User: Which surface does this antibody Fv cover on its target, a DUF3791 domain-containing protein from Bacteroides?

Target: MSLINQFNKIENMKAIYNHMKFIIKNDFPEIGVYLYVFQKGKCIADYLQDDSSLCKEVALEEYGVPMDIWQESEDN

Starting Fv: VH: EVQLVQSGAEVKKPGSSVKVSCKASGGTFSDYYISWVRQAPGQGLEWMGGILGSTGKANYAQKFQGRVTITADESTSTAYMELSSLRSEDTAVYYCARREKNQKEPDIWGQGTLVTVSS VL: NFMLTQPHSVSESPGKTVTISCTRSSGSIGSLPVYWYQQRPGSAPTTVIYRDDERPSGVPDRFSGSIDSSSNSASLTISGLKTEDEADYYCQSKDYSTGALVFGGGTKLTVL

The two are predicted to dock like this:
Amino acid sequence: MSLINQFNKIENMKAIYNHMKFIIKNDFPEIGVYLYVFQKGKCIADYLQDDSSLCKEVALEEYGVPMDIWQESEDN
Amino acid sequence: EVQLVQSGAEVKKPGSSVKVSCKASGGTFSDYYISWVRQAPGQGLEWMGGILGSTGKANYAQKFQGRVTITADESTSTAYMELSSLRSEDTAVYYCARREKNQKEPDIWGQGTLVTVSS
Amino acid sequence: NFMLTQPHSVSESPGKTVTISCTRSSGSIGSLPVYWYQQRPGSAPTTVIYRDDERPSGVPDRFSGSIDSSSNSASLTISGLKTEDEADYYCQSKDYSTGALVFGGGTKLTVL
């Protein structure tokens, strides 16, 4: 087994779109990667996905978030 | 219509283990997070842990860390919860519940499995 | 870690309205979505509210959920009470930092 297959980079990503904030968080204990959606400072949805790429796909499909506006975040 | 069907009631002695199954009768486990929640007689709901069906990765309530193991078999659409070193206070109804990953569906619950621990 | 506190019991007459509170002890109630479950005696829980205020198909519109940031609480409101609403009700939220699920202590609703 390749060491590369064991190395999953933890990405905390942020996007702001259409008056909402989107946070992709892959903290421990990890069972997958969460997409959190905030509107007016309140979390209105959380989505549990296999990886951050799927979180971005959910954000695009459900909220129209463009793939190219995601930025690395230090949010916890 | 999707249902979560759990294994039958069990009577166990202190110090033994129990393994409860939870089978989805439709759909795929890979779309769901499966929780295990127990309820002692006359008491409230207590979360034990859960598993993401697509990755097979589990998380656990701190109270149960080290005694509970949660697994899933995607090929049979079945999740399992095994609780070891049973004590009388583990007597409870054990539920599985599922939550869809995109939250487009409400949670659904299994019928419950009574586990009685007595000497 | 936080607790969700519910009243132990509430009661009200048929046709009236009841509100069951669910107060978060630390951190914001709005930090993650709140769910509500109904459990009739001898039965498994069923979902009556998910994502703060969404009703599953088949749940009557007399059930509603809300969030109040000023009291740091969620509420389940049942209008037009019917005797079949007599049940235990649980709120549930998630700890953002650990992913742990946290249930409220439960509220017994009596309809008299």
């Amino acid at each position: 087994m390749s060491l590369i297959n064991q190395f999953n980079k933890i990405e905390n990503m942020k996007a702001i779109y259409n008056h909402m904030k989107f946070i992709i968080k892959n903290d421990f204990p990890e069972i997958g990667v969460y997409l959190y959606v905030f509107q007016k400072g309140k979390c209105i949805a959380d989505y549990l996905q296999d990886d951050s790429s799927l979180c971005k796909e959910v954000a695009l499909e459900e909220y129209g978030v463009p793939m190219d506006i995601w930025q690395e975040s230090e949010d916890n | 219509e999707v249902q979560l069907v759990q294994s039958g009631a069990e009577v166990k002695k202190p110090g033994s283990s129990v393994k409860v199954s939870c089978k989805a009768s439709g759909g795929t486990f890979s779309d769901y997070y499966i929780s295990w929640v127990r309820q002692a007689p006359g008491q409230g709901l207590e979360w034990m842990g859960g598993i993401l069906g697509s990755t097979g990765k589990a998380n656990y309530a701190q109270k149960f860390q080290g005694r509970v193991t949660i697994t899933a078999d995607e090929s049979t659409s079945t999740a399992y919860m095994e609780l070891s070193s049973l004590r009388s206070e583990d007597t409870a109804v054990y539920y599985c519940a599922r939550r869809e990953k995109n939250q487009k569906e409400p949670d659904i619950w299994g019928q419950g499995t009574l586990v009685t621990v007595s000497s | 870690n936080f607790m969700l506190t519910q009243p132990h019991s509430v009661s009200e007459s048929p046709g009236k309205t009841v509100t069951i509170s669910c107060t978060r002890s630390s951190g914001s109630i709005g930090s993650l979505p709140v769910y509500w479950y109904q459990q009739r005696p001898g039965s498994a829980p069923t979902t009556v509210i998910y994502r703060d205020d969404e009703r599953p198909s088949g749940v009557p519109d007399r059930f509603s959920g809300s969030i109040d940031s000023s009291s740091n609480s969620a509420s389940l409101t049942i209008s037009g009470l019917k005797t079949e609403d007599e049940a235990d009700y649980y709120c549930q939220s998630k700890d953002y930092s650990t992913g742990a699920l946290v249930f409220g202590g439960g509220t017994k609703l009596t309809v008299l």

Expert: It mainly covers the target's strand residues Lys42 to Gln49, along with nearby Ile31, Tyr36, Asp50 and Glu62. Numbering is sequential along each chain, not an antibody scheme. All structures and outcomes here are computed, so experiments might show something different.

User: In the first round, what is the expected effect of heavy-chain Lys57→Pro + light-chain Arg51→Asp + light-chain Tyr96→Ile?

Expert: They are expected to diminish binding, so the starting design remains the incumbent, the best so far. Originally, Lys57 rests on target Ile31, Arg51 grazes target Ile44 and Ala45, and Tyr96 meets target Lys25, Tyr36 and Asn76. The variant cannot be placed reliably, leaving the cause unclear.

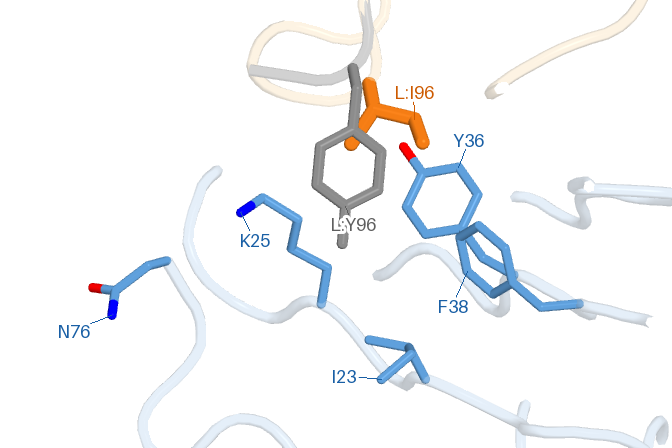
Light-chain Tyr96→Ile, old side chain gray and new orange, with target residues including Lys25, Tyr36 and Asn76 in blue. The close-ups each come from a single predicted structure, whose polar contacts are dashed; the discussion ignores those that don't recur across predictions.

User: Does heavy-chain Lys101→Pro gain or lose affinity against the incumbent?

Expert: It loses predicted affinity. Lys101 forms a salt bridge with target Asp50 and pairs its backbone with that of target Leu48. No dependable structure emerges, but proline lacks both the charge and a backbone NH, which could undermine these interactions.

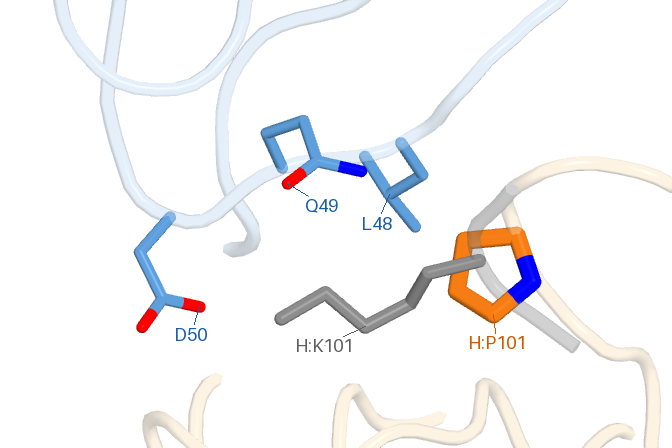
Heavy-chain Lys101→Pro with target Leu48, Gln49 and Asp50.

User: Identify the impact of heavy-chain Lys57→Arg + light-chain Leu32→Ala + light-chain Tyr96→Arg.

Expert: Predicted binding strength increases greatly, and all three substitutions carry forward. Arg57 stays on target Ile31 and adds a hydrogen bond to the target's Glu30 backbone. Ala32 gives up leucine's packing against target Tyr36 and Asp46. Arg96 leaves target Lys25, keeps Tyr36 and bonds to the Asn76 backbone. The new bonds may help, but no substitution can be credited alone.

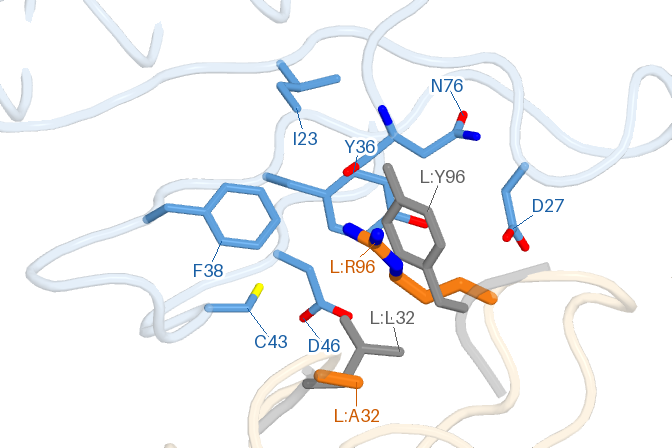
Light-chain Tyr96→Arg + Leu32→Ala with target Tyr36, Cys43, Asp46 and Asn76.

User: Does light-chain Pro33→Leu reduce binding?

Expert: No, modelled binding rises sharply, and Leu33 joins the incumbent. Proline touches target Cys43, Ala45 and Asp46, whereas leucine covers Cys43, Ile44 and Ala45, plausibly fitting this nonpolar stretch better. Heavy-chain Lys101 also regains its backbone bond to target Leu48, lost in the previous round.

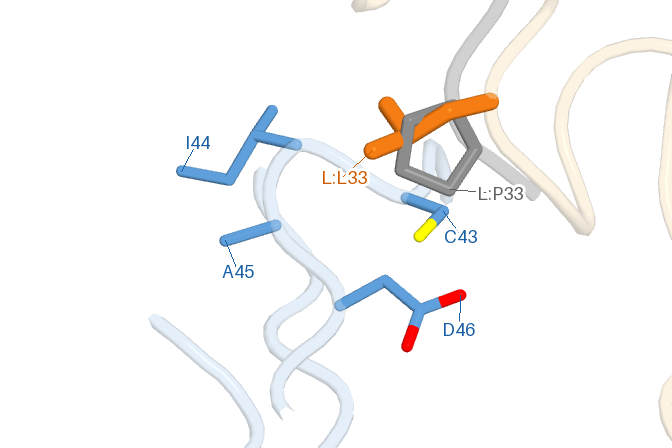
Light-chain Pro33→Leu with target Cys43 through Asp46.

User: Up, down or flat: binding after light-chain Arg51→Trp?

Expert: Far down, in the prediction. Arginine donates a hydrogen bond to the target's Ile44 backbone, while tryptophan lies against Ala45 instead. Nonpolar contact seems a poor replacement for that bond, and Arg51 stays.

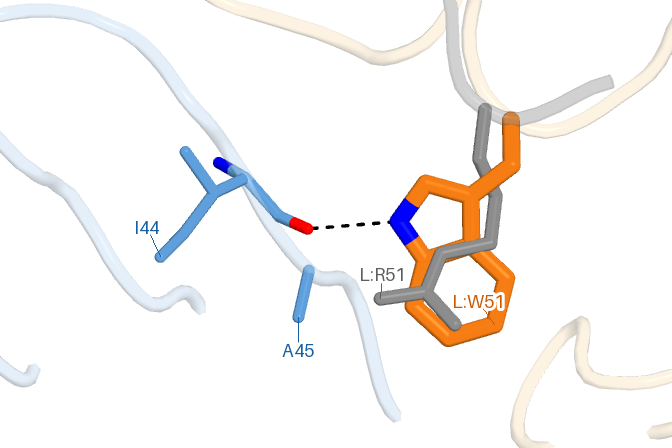
Light-chain Arg51→Trp with target Ile44 and Ala45.

User: What effect is expected from heavy-chain Arg57→Trp?

Expert: It is expected to diminish binding greatly. In this incumbent, Arg57 simply packs against target Ile31. Tryptophan adds target Glu30, but heavy-chain Tyr33, Leu52 and Thr55 all lose their contacts with Ile31, suggesting that the bulky ring disturbs its neighbours.

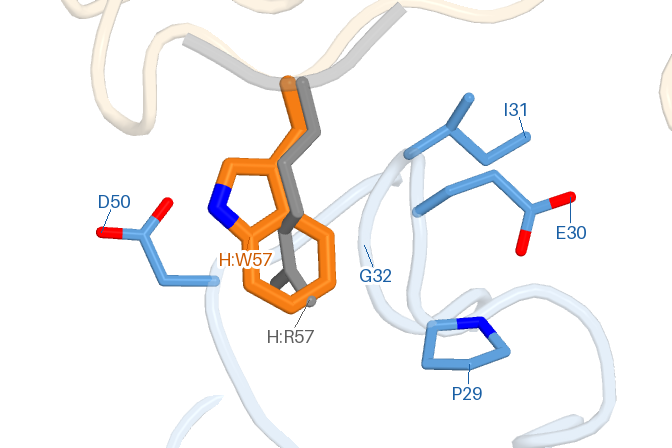
Heavy-chain Arg57→Trp with target Glu30 and Ile31.

User: Explain whether heavy-chain Arg57→Lys gains or loses affinity.

Expert: Neither; predicted affinity is about the same, so Arg57 stays. Both side chains lean on target Ile31. This reversal suggests that arginine here contributes little to the earlier improvement.

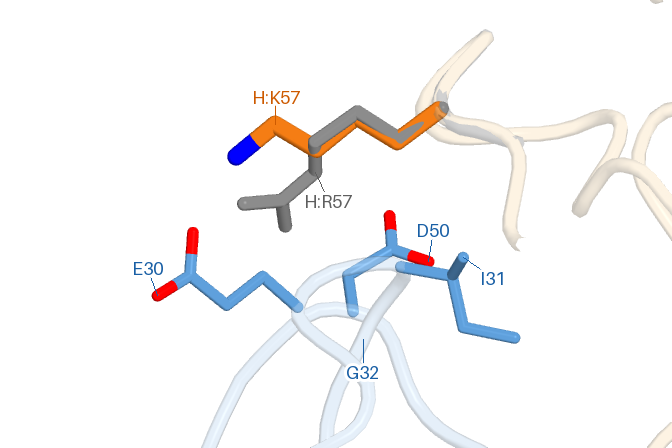
Heavy-chain Arg57→Lys with target Glu30, Ile31 and Gly32.

User: What is the impact of heavy-chain Arg57→His + light-chain Arg96→Met + light-chain Ser97→Gln?

Expert: Computed binding strength decreases. His57 keeps target Ile31 and bonds to the Glu30 backbone, while Gln97, like serine, only skims the target. Met96 keeps target Tyr36 but loses Phe38 and the Asn76 backbone bond. Those losses might matter, though the round cannot separate the three substitutions.

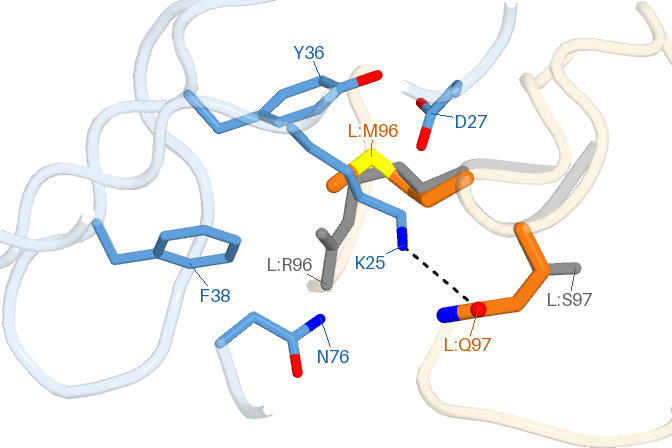
Light-chain Arg96→Met + Ser97→Gln with target Lys25, Tyr36, Phe38 and Asn76.

User: Does heavy-chain Lys104→Leu + light-chain Asp52→Glu + light-chain Arg96→Lys reduce binding?

Expert: Yes, predicted binding falls steeply. Leu104 forfeits the salt bridge to target Glu62 and finds no stable partner. Glu52 preserves the bridge to target Lys42, and Lys96 holds target Tyr36 but loses Phe38 and Asn76. The missing charge pair is a plausible cause, though it is not tested alone.

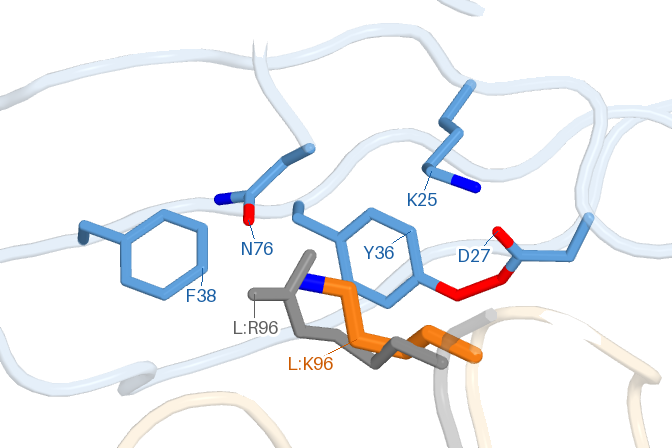
Light-chain Arg96→Lys with target Tyr36, Phe38 and Asn76.

User: Up, down or flat after heavy-chain Arg57→Lys + heavy-chain Asn102→Ser + light-chain Leu33→Phe?

Expert: Modelled binding is far down. Ser102 keeps target Tyr47 but loses asparagine's hydrogen bond to Gln49. Phe33 shifts along the target strand, trading Cys43 for Asp46. Lys57 touches target Glu30 and Ile31 and is neutral alone, so the shorter serine, the larger ring or both are likelier causes.

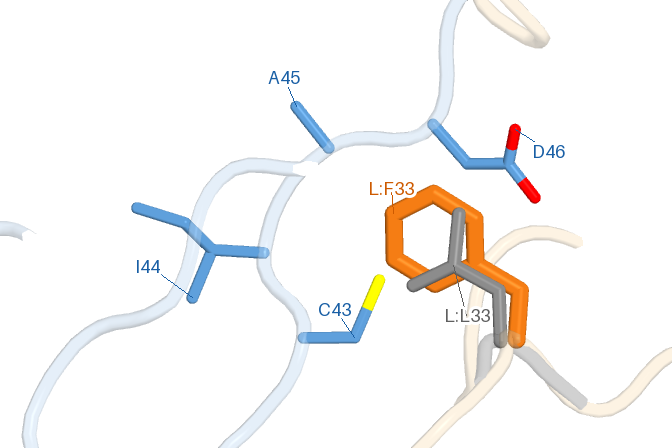
Light-chain Leu33→Phe with target Cys43 through Asp46.

User: What is the expected effect of heavy-chain Gln103→Thr?

Expert: Essentially none is expected, so Gln103 stays. Threonine keeps the hydrogen bond to the target's Asp46 backbone but loses the packing and side-chain bond there. Heavy-chain Lys101 also loses its bridge to target Asp50. Apparently some polar contacts are dispensable.

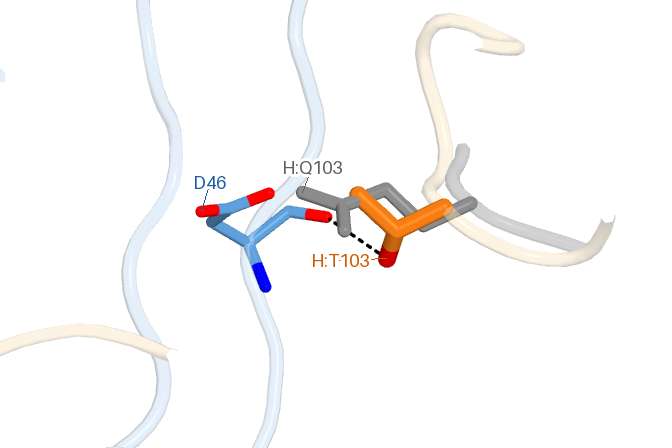
Heavy-chain Gln103→Thr with target Asp46.

User: Does heavy-chain Arg57→Gly gain or lose affinity?

Expert: Neither; computed affinity is roughly conserved, and the incumbent stands. Glycine gives up the packing against target Ile31 and merely brushes it and Glu30. A side chain seems optional here, which supports crowding as the explanation for tryptophan.

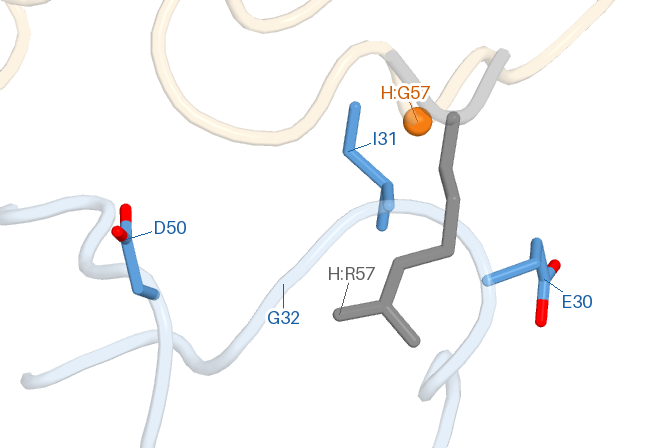
Heavy-chain Arg57→Gly with target Glu30 and Ile31.

User: Identify the impact of heavy-chain Ser54→Arg.

Expert: Predicted binding strength decreases. Arginine replaces serine's hydrogen bond to target Asp50 with a salt bridge, but heavy-chain Lys101 loses its own bridge there. Heavy-chain Leu52 also leaves target Ile31, and heavy-chain Gln103 loses its bond to the target's Asp46 backbone. The long cation may compete for an acid that is already paired and unsettle both loops.

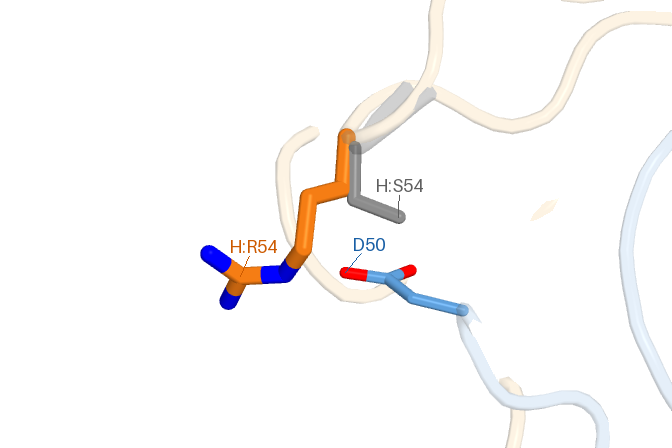
Heavy-chain Ser54→Arg with target Asp50.

User: Does heavy-chain Leu52→Ile + heavy-chain Gln103→Tyr + light-chain Ser97→Tyr reduce binding?

Expert: Yes, the predicted reduction is large. Ile52 retains target Ile31 and Leu48, and Tyr97 gains packing against target Lys25 and Asn76, but Tyr103 loses both hydrogen bonds to target Asp46. Heavy-chain Ser54 and Thr55 lose their hydrogen bonds too. Added aromatic contact seems unable to offset this, though no single substitution can be blamed.

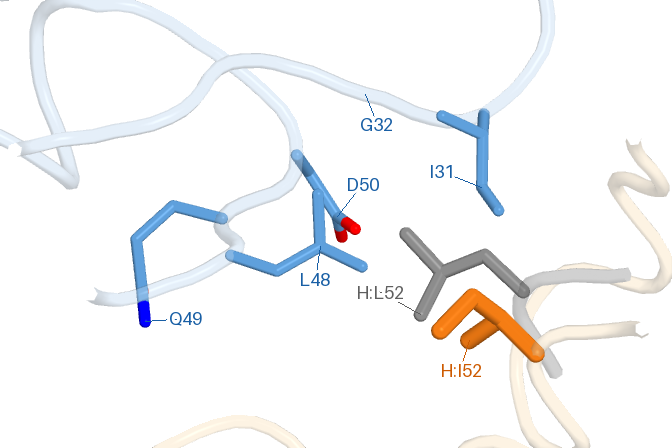
Heavy-chain Leu52→Ile with target Ile31 and Leu48.

User: Up, down or flat: binding after light-chain Arg96→Ile?

Expert: About flat, by prediction, so Arg96 stays. Isoleucine keeps target Tyr36 while losing Phe38 and the Asn76 backbone bond. Methionine and lysine lose the same contacts, so the declines in their rounds may owe more to the accompanying substitutions.

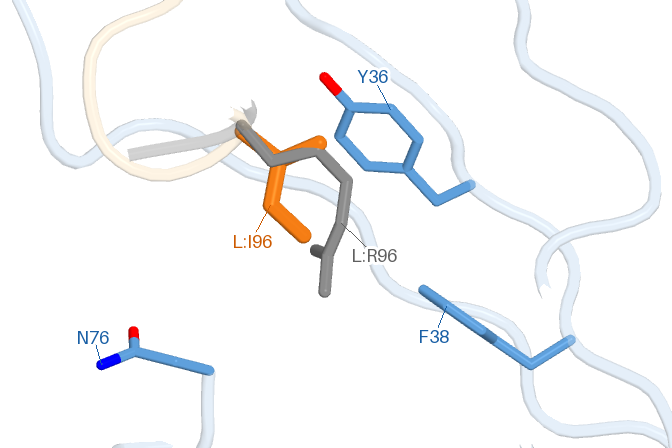
Light-chain Arg96→Ile with target Tyr36, Phe38 and Asn76.

User: Which design is best overall?

Expert: The incumbent, carrying heavy-chain Lys57→Arg + light-chain Leu32→Ala + light-chain Pro33→Leu + light-chain Tyr96→Arg. It is predicted to bind far better than the start, with a confidently modelled interface.

Its sequence: VH: EVQLVQSGAEVKKPGSSVKVSCKASGGTFSDYYISWVRQAPGQGLEWMGGILGSTGRANYAQKFQGRVTITADESTSTAYMELSSLRSEDTAVYYCARREKNQKEPDIWGQGTLVTVSS VL: NFMLTQPHSVSESPGKTVTISCTRSSGSIGSALVYWYQQRPGSAPTTVIYRDDERPSGVPDRFSGSIDSSSNSASLTISGLKTEDEADYYCQSKDRSTGALVFGGGTKLTVL

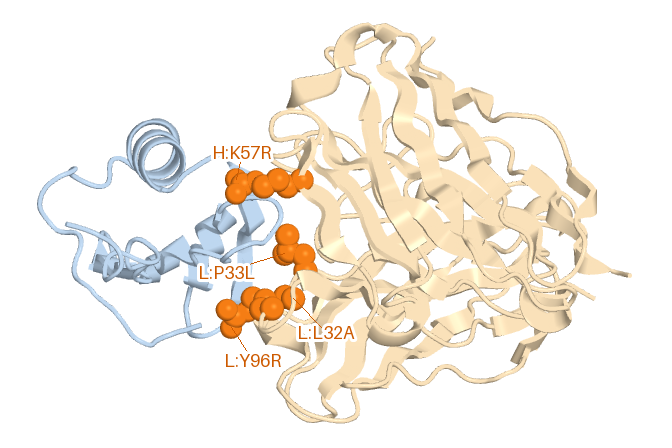
The whole final complex, target pale blue and binder pale orange, with side chains that differ from the start as orange spheres.

User: What does this target want from a binder?

Expert: The predictions favor aliphatic packing and hydrogen bonds along the target strand. The clearest preferences are light-chain Leu33 over target Cys43 to Ala45, light-chain Arg51 donating to the target's Ile44 backbone, and heavy-chain Lys101 pairing with the target's Leu48 backbone. Small, polar heavy-chain Ser54 suits target Asp50.

Combined substitutions give weaker support to heavy-chain Lys104 opposite target Glu62, heavy-chain Asn102 at target Gln49, and a small residue at light-chain 32. Light-chain 96 accepts arginine or isoleucine against target Tyr36, heavy-chain 103 accepts glutamine or threonine, and heavy-chain 57 accepts arginine, lysine or glycine.

The predictions disfavor proline at heavy-chain 101, arginine at heavy-chain 54, and tryptophan at heavy-chain 57 or light-chain 51. In the last three cases, a new contact comes at the cost of existing ones.